Designing an antibody Fv against alpha-1 syntrophin

A glutamate on a loop of mouse alpha-1 syntrophin (residues 77–171) is the landmark of this site: the starting antibody Fv rings it with positive charge. All structures and outcomes here are computed, so statements about binding reflect how good the predicted interface looks and rest on no experiment.

Target sequence: GSLQRRRVTVRKADAGGLGISIKGGRENKMPILISKIFKGLAADQTEALFVGDAILSVNGEDLSSATHDEAVQALKKTGKEVVLEVKYMK

Starting Fv: VH: EVQLVESGGGLVQPGGSLRLSCAASGFLSRFDFLHWVRQSPGKGLEWVARILLAKGKTRYADSVKGRFTISADTSKNTAYLQMNSLRAEDTAIYYCSRDDHEQTNLMAYWGQGTLVTVSS VL: DIQMTQSPILLSASVGDRVTITCRASQDIISLLAWYQQRTNGSPRLLIYSASELQSGVPSRFSGSRSGTDFTLTISSLQPEDEADYYCQQSYTVPYTFGAGTKVEIK

Computed backbone of the complex, before any changes:
Amino acid sequence: GSLQRRRVTVRKADAGGLGISIKGGRENKMPILISKIFKGLAADQTEALFVGDAILSVNGEDLSSATHDEAVQALKKTGKEVVLEVKYMK
Amino acid sequence: EVQLVESGGGLVQPGGSLRLSCAASGFLSRFDFLHWVRQSPGKGLEWVARILLAKGKTRYADSVKGRFTISADTSKNTAYLQMNSLRAEDTAIYYCSRDDHEQTNLMAYWGQGTLVTVSS
Amino acid sequence: DIQMTQSPILLSASVGDRVTITCRASQDIISLLAWYQQRTNGSPRLLIYSASELQSGVPSRFSGSRSGTDFTLTISSLQPEDEADYYCQQSYTVPYTFGAGTKVEIK
């Protein structure tokens, strides 16, 4: 079933960014989902994110209706501190 | 309302063992982080260990590595701290804490604590 | 390990006073700083998370702020029930270290 929304703070590395891949988006009638977490990079180091998490927002910017490209740009423009609001979808 | 109740503290000789329990009143989910934190007059507040329930992923303070093991049983809504090879400097009030998912590794909820005294 | 240096160690103030407690991190911890209150014979109680976010159920007279690695807890109008020890704590990296504490007394 649906699980509680979680807020995870990721400290973005100088190189490698967040260390995730995403899939889905409004054009695909899917939420923005974490499809891969790269071992040893920023997202993995939190130990708090999972493949299958839907990204609901980034630093307060709502992604629930985002296209894939909109989500990529929102993630790309973040600074060192990235606050992700996520909910596990499986 | 979230409540945490620690138990299992007591008087033990150096080299001895104790197992602390932390009973949670609410549902423990696979995404929860649980922590043990201790408090002593000499060292103040000191983080001891944490566990991420989903992965069983554990982290320990250097002062307790190899001697203490944090674990959890989600079916019983309970976390544990197995303390072996106890030393006088392990004497403290031991608190468990739990995040509320608003900040990574936040210690949002705390129990009342349980006293561990390690003395000859 | 990240050192968290609190000041002052002891603060004596009157009811109604504005109280400020500071905490300096030995390195950048971004906003991953929490403030706790501990009354005599009590356990720690979360007041502020993420440097400036007020925890649910905490009176609005408490606030937090950040300037670089310097963090401040402010009590806008001290109340008798605010007599306690106050601790900062970073959750940026293991081990999650605490400041040594600030005792707030009502005179």

Binder residues carry H: for the heavy chain or L: for the light chain, and target residues have no prefix. Numbering runs sequentially along each chain shown, without an antibody scheme. Each design is made from the best so far, the template, and compared with it.

The landmark glutamate, E47, starts in salt bridges with H:R50, H:K57 and H:R59. H:F31 lies against R6, F50 and Y88, while CDR-H3 follows the strand containing R7 and T9. The light chain covers R11, K80 and E81.

Design 1 combines H:K55L, L:I30W and L:S31N and is far less likely to bind, by the model. In the template, H:K55 in CDR-H2 rests on F50. In CDR-L1, L:I30 fits against R11 and E81, and L:S31 hydrogen-bonds to E81. Larger residues may crowd that loop, but the variant has no reliable predicted placement to check this against.

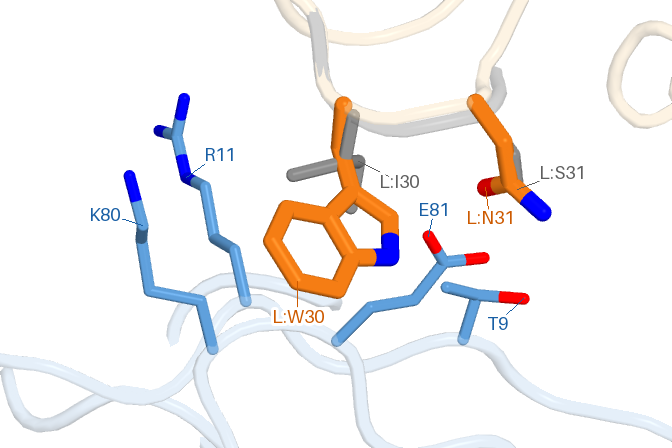
L:I30W and L:S31N, overlaid on the template's pose, with old side chains gray, new ones orange, and target residues T9, R11, K80 and E81 blue. Here and below, any dashes link polar atoms that lie close in one sampled model; the text counts only contacts that most of the models share.

With H:R30S, H:R50T and H:R59K, design 2 has a much lower predicted chance of binding. H:R30 only grazes Y88, whereas the other two arginines pair with E47. Threonine is short and neutral, and lysine keeps the charge without arginine's broad hydrogen-bonding group. A poorer hold on E47 is plausible, though the new complex is too uncertain to show it.

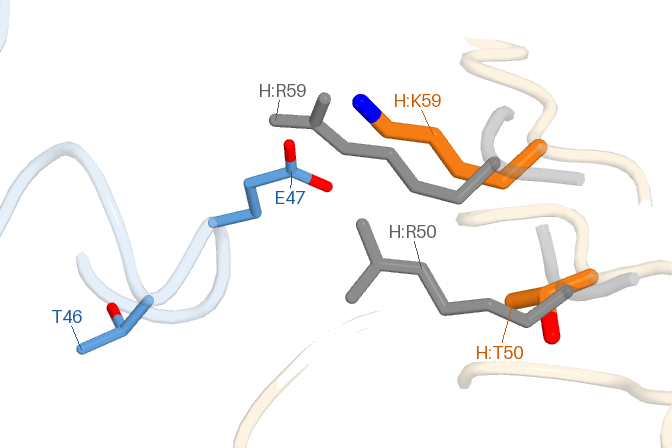
H:R50T and H:R59K beside target T46 and E47.

Design 3 carries H:R59Y, H:D100I and L:S31N, and the model finds binding far less likely. Tyrosine cannot replace the H:R59 salt bridge to E47, asparagine may upset the L:S31 hydrogen bonds to E81, and H:D100 has only a faint contact with Q4 to lose. No dependable arrangement emerges, and the effects cannot be separated.

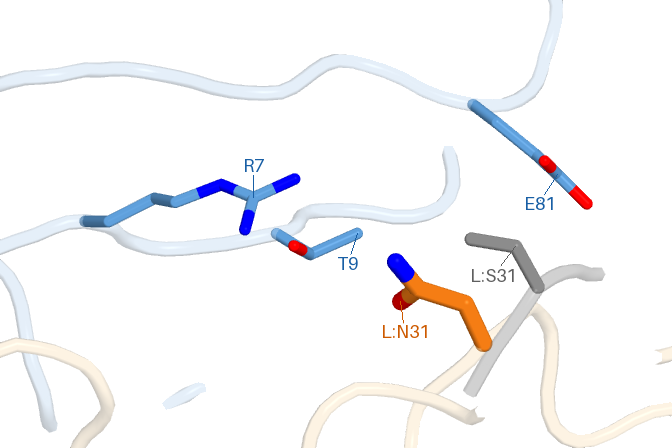
L:S31N with target R7, T9 and E81.

H:F31L, H:L52N and H:H101N make design 4 much less likely to bind, by the model. The substitutions remove the phenylalanine ring from R6, F50 and Y88, remove the histidine ring from Q4 and R6, and put a polar group at the fringe of F50. Lost packing is a reasonable guess, but the Fv cannot be placed with confidence.

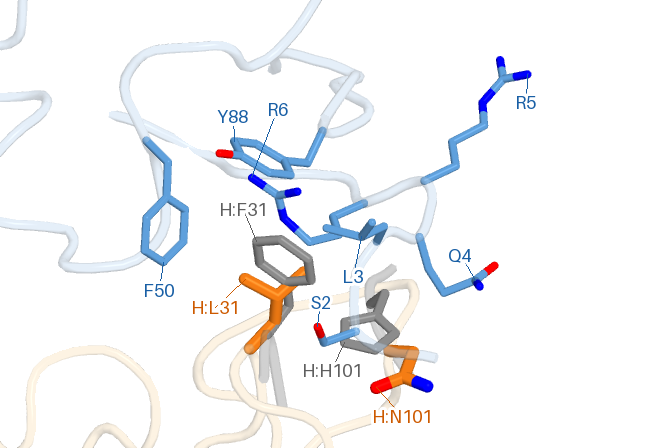
H:F31L and H:H101N near target Q4, R6, F50 and Y88.

Design 5, with H:H101L and H:E102K in CDR-H3, is about as likely to bind as the template in the prediction, and is not kept. Leucine gives up packing against Q4 but retains R6 and the backbone hydrogen bond to R7, which needs no particular side chain. Lysine loses the salt bridge to R7, while L:D28 gains one to R11. Either the R7 bridge matters little or the other changes offset its loss.

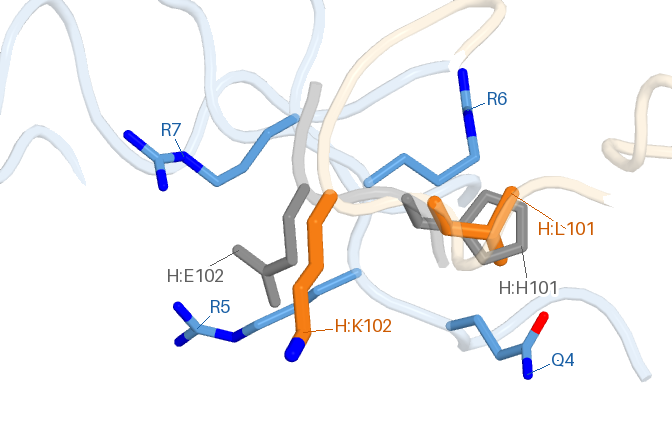
H:H101L and H:E102K along target Q4 to R7.

Design 6 introduces H:Q103S and H:N105Q, and predicted binding becomes less likely. Position H:103 skims R7 before and after, and the longer H:Q105 just reaches V8, T9 and T46. Backbone bonding to R7 moves from H:H101 to H:E102 and H:T104, while H:H101 loses R6 and H:F33 loses A48. The loop appears to shift along the strand at the expense of packing.

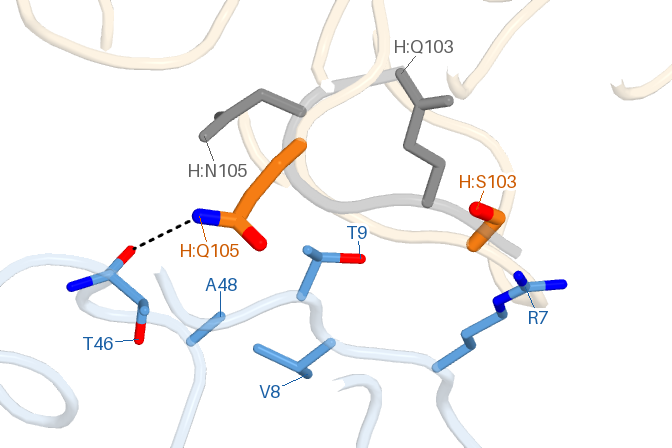
H:Q103S and H:N105Q with target R7, V8, T9, T46 and A48.

The model rates design 7, H:R30M with H:E102D, less likely to bind. Methionine drops the faint Y88 contact. The shorter aspartate still pairs with R7, and H:Q103 gains contacts with R7 and V8. However, H:H101 leaves R6, and the hydrogen bonds from H:T104 to T9 and from L:Y92 to R11 disappear. Keeping a salt bridge with less reach may pull the loop out of position.

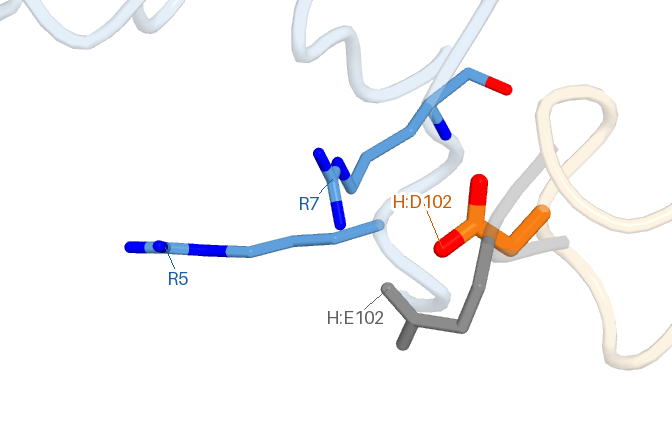
H:E102D next to target R5 and R7.

In design 8, H:F31W, H:H101Y and L:L32S leave binding far less likely, by the model. Both heavy-chain rings that meet R6 grow, while the leucine covering T9 shrinks to a polar serine. Crowding in one place and a gap in another could each hurt, but there is no trustworthy structure to distinguish them.

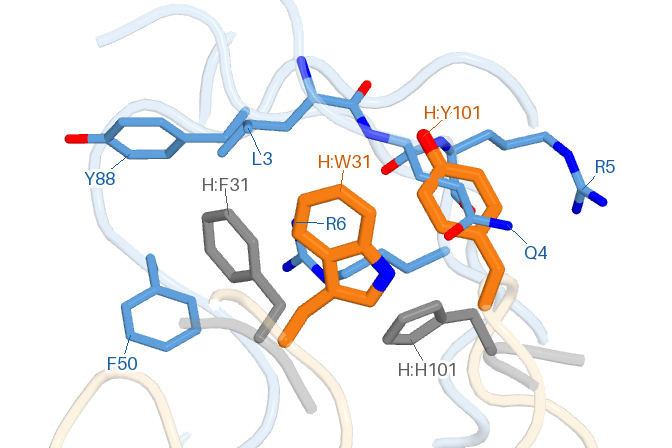
H:F31W and H:H101Y, overlaid on the template's pose, near target Q4, R6, F50 and Y88.

Design 9 brings together H:F31E, H:K55F and L:L32Q, and its modelled likelihood of binding falls sharply. Glutamate could in principle pair with R6, but it offers no ring for F50 and Y88. The other substitutions alter packing partners of F50 and T9. With the new contacts unresolved, no single change can be blamed.

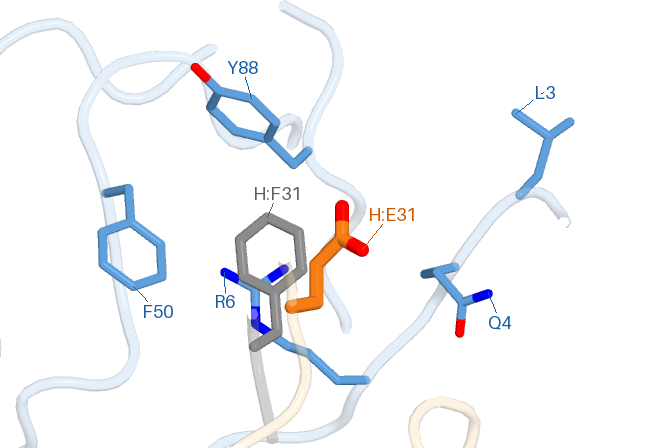
H:F31E among target Q4, R6, F50 and Y88.

Design 10 contains H:R50P, H:T104E and L:S31N and is predicted to be far less likely to bind. Each original residue makes a polar contact, with E47, the T9 backbone and E81 respectively. Proline may also distort the antibody's own strand, although the uncertain complex leaves the cause open.

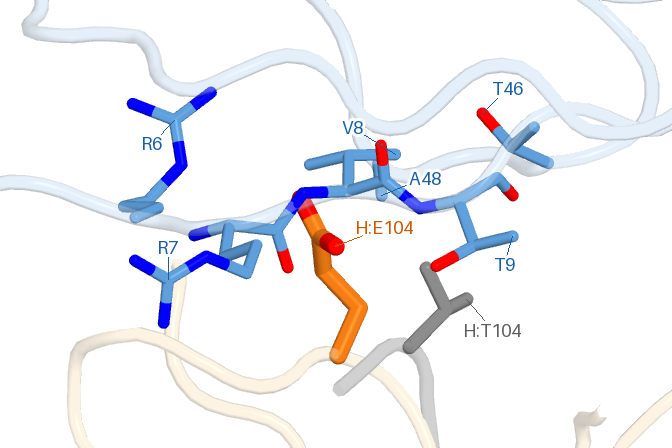
H:T104E, overlaid on the template's pose, with target V8, T9, T46 and A48.

Design 11 combines H:A54R, H:K55E and H:E102K and is more likely to bind, by the model. Arginine maintains alanine's contact with F50, H:E55 largely withdraws from that ring, and H:L52 now settles against it. As in design 5, H:K102 gives up the R7 salt bridge and L:D28 gains one to R11; here L:Y92 also loses its hydrogen bond to R11. Since design 5 brings no net gain, repacking around F50 is the likelier explanation, though it is not isolated. All three substitutions enter the template.

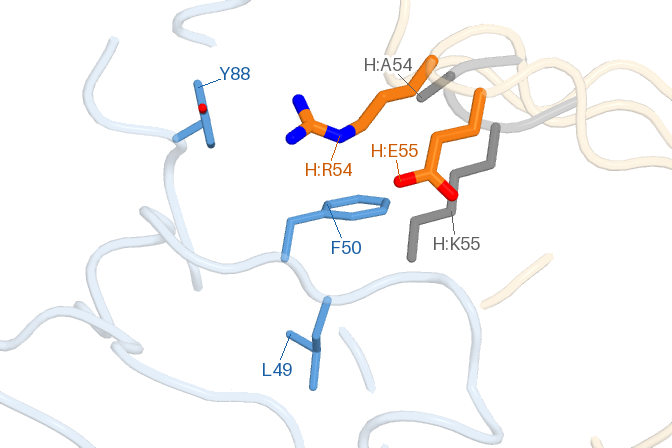
H:A54R and H:K55E beside target L49, F50 and Y88.

Adding H:F33Y and L:S31T in design 12 lowers the predicted chance of binding. In CDR-H1, tyrosine exchanges packing against A48 for a hydrogen bond to the E47 backbone. Threonine loses serine's hydrogen bonds to E81 despite keeping a hydroxyl, perhaps because its branch fits poorly. L:D28 also ends up near E81, where the like charges may repel.

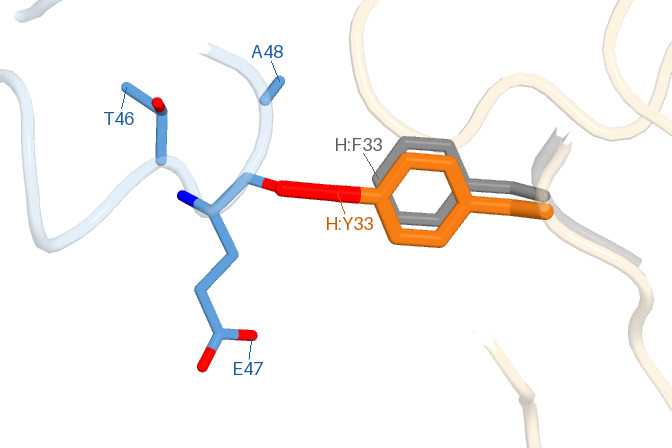
H:F33Y with target T46, E47 and A48.

For design 13, H:R50Y with H:R59N, the model makes binding far less likely. Both arginines form salt bridges to E47, and both replacements are neutral. No convincing complex results. With nothing else changed, this is the clearest sign that the pair matters, probably through its charge, although neither arginine is tested alone.

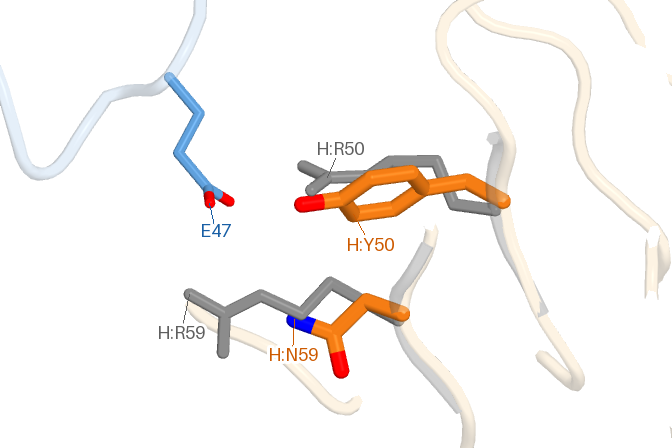
H:R50Y and H:R59N, overlaid on the template's pose, beside target E47.

With H:N105Q and L:Y92L, design 14 has a higher predicted chance of binding. Asparagine has no stable target contact, whereas glutamine, one methylene longer, hydrogen-bonds to the T46 backbone. In CDR-L3, leucine preserves tyrosine's packing against R11. Elsewhere, H:R54 reaches Y88, and L:D28 trades its R11 salt bridge for a backbone hydrogen bond. The T46 bond may help, but the same glutamine fails to form it in design 6, so its value probably depends on its surroundings. Both substitutions are carried forward.

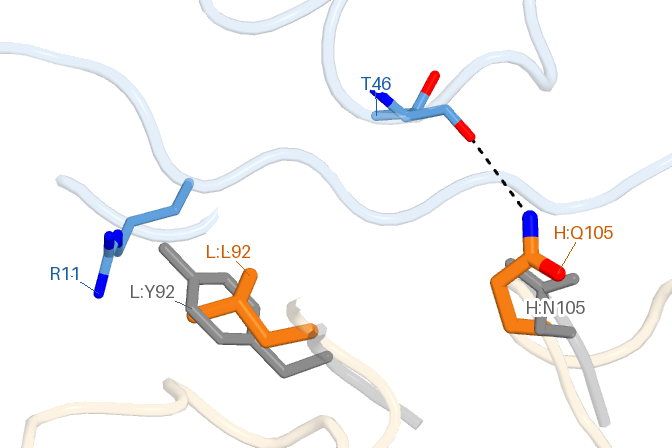
L:Y92L and H:N105Q with target R11 and T46.

H:H101L and H:T104V in design 15 leave the modelled likelihood of binding about the same, and the template stands. Leucine reproduces histidine's contacts with Q4, R6 and R7. Valine, shaped like threonine but lacking its hydroxyl, loses the hydrogen bond to T9. It instead nestles against V8 and A48 and bonds backbone to backbone with R7, apparently an even trade.

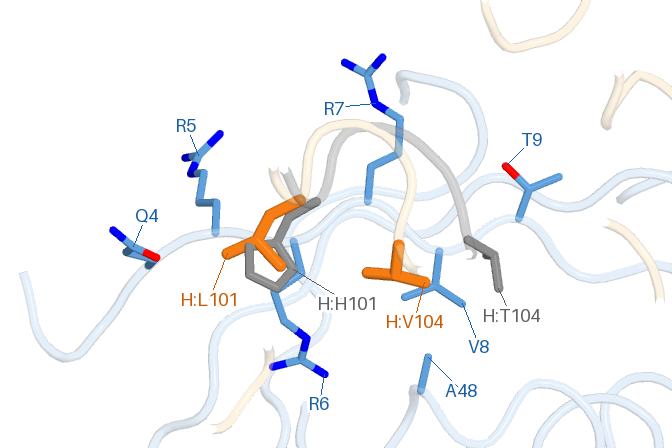
H:H101L and H:T104V along target Q4 to T9, with A48.

Design 16 pairs H:S29L with H:T104D and is much less likely to bind, by the model. Neither residue at H:29 steadily touches the target, and aspartate keeps the T9 hydrogen bond while adding contact with V8. Elsewhere, H:E55 regains F50, but H:F31 loses R6 and F50, and H:R54 approaches the like-charged R6. Leucine may disturb CDR-H1, or aspartate may pay a price for burying its charge; the contacts at the substituted positions do not explain so large a drop.

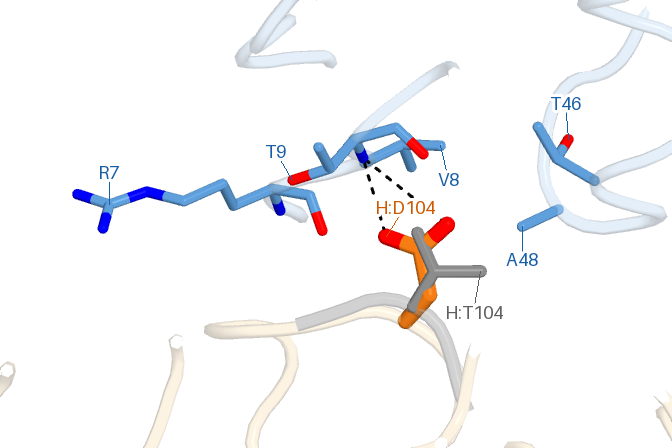
H:T104D near target R7, V8, T9, T46 and A48.

Design 17 carries H:R54F, H:H101Q and L:I30D, and predicted binding is far less likely. The original residues pack against F50 and Y88, Q4 and R6, and R11 and E81, respectively. An aspartate beside E81 could be repelled, but this remains conjecture because the Fv finds no well-defined position.

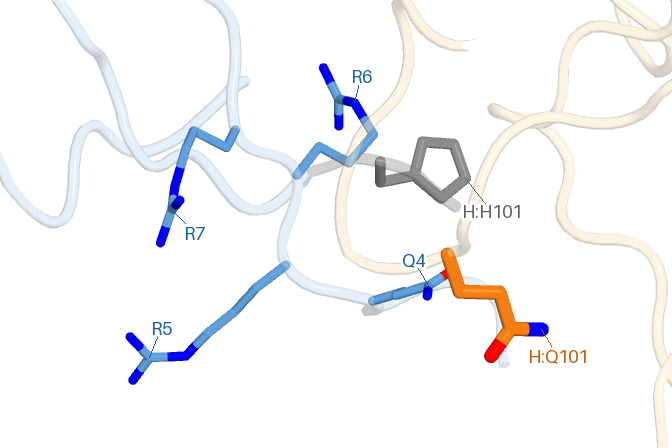
H:H101Q, overlaid on the template's pose, along target Q4 to R7.

The best overall is design 14, which carries H:A54R, H:K55E, H:E102K, H:N105Q and L:Y92L. By the model, it is far more likely to bind than the starting Fv, and its interface is predicted with confidence.

Its sequence: VH: EVQLVESGGGLVQPGGSLRLSCAASGFLSRFDFLHWVRQSPGKGLEWVARILLREGKTRYADSVKGRFTISADTSKNTAYLQMNSLRAEDTAIYYCSRDDHKQTQLMAYWGQGTLVTVSS VL: DIQMTQSPILLSASVGDRVTITCRASQDIISLLAWYQQRTNGSPRLLIYSASELQSGVPSRFSGSRSGTDFTLTISSLQPEDEADYYCQQSLTVPYTFGAGTKVEIK

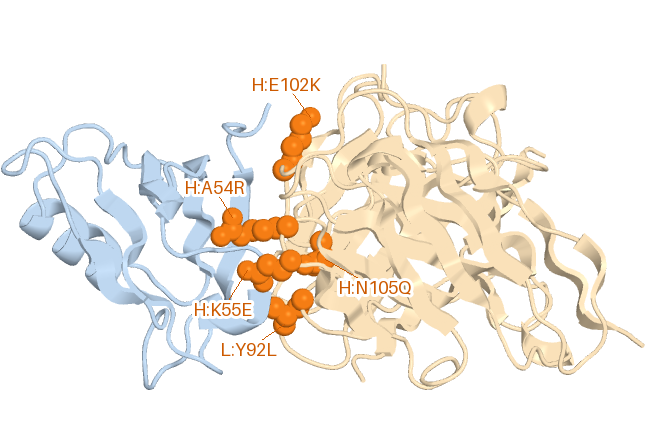
The whole final complex, with the target pale blue, the binder pale orange, and side chains that differ from the start as orange spheres.

The predictions favor a binder that meets E47 with arginines at H:50 and H:59 and covers the F50 and Y88 patch with H:F31, supported by H:L52 and H:R54. H:F33 supplies a nonpolar contact with A48. On the light chain, they favor aliphatic packing from L:I30 and L:L32, a small hydrogen-bonding serine at L:31, and complementary charges, L:R66 for E81 and L:D28 for K80. Leucine at L:92 suffices against R11.

Along the target strand, backbone alignment appears to matter more than some side chains do. The model accepts histidine or leucine at H:101, glutamate or lysine at H:102, and threonine or valine at H:104, while glutamine at H:105 can reach T46.

The predictions argue against neutralizing the arginines at E47, replacing H:F31, enlarging L:S31, putting tryptophan or aspartate at L:30, or placing an acid at H:104. Because every design changes several residues together, each of these preferences is an inference from combinations.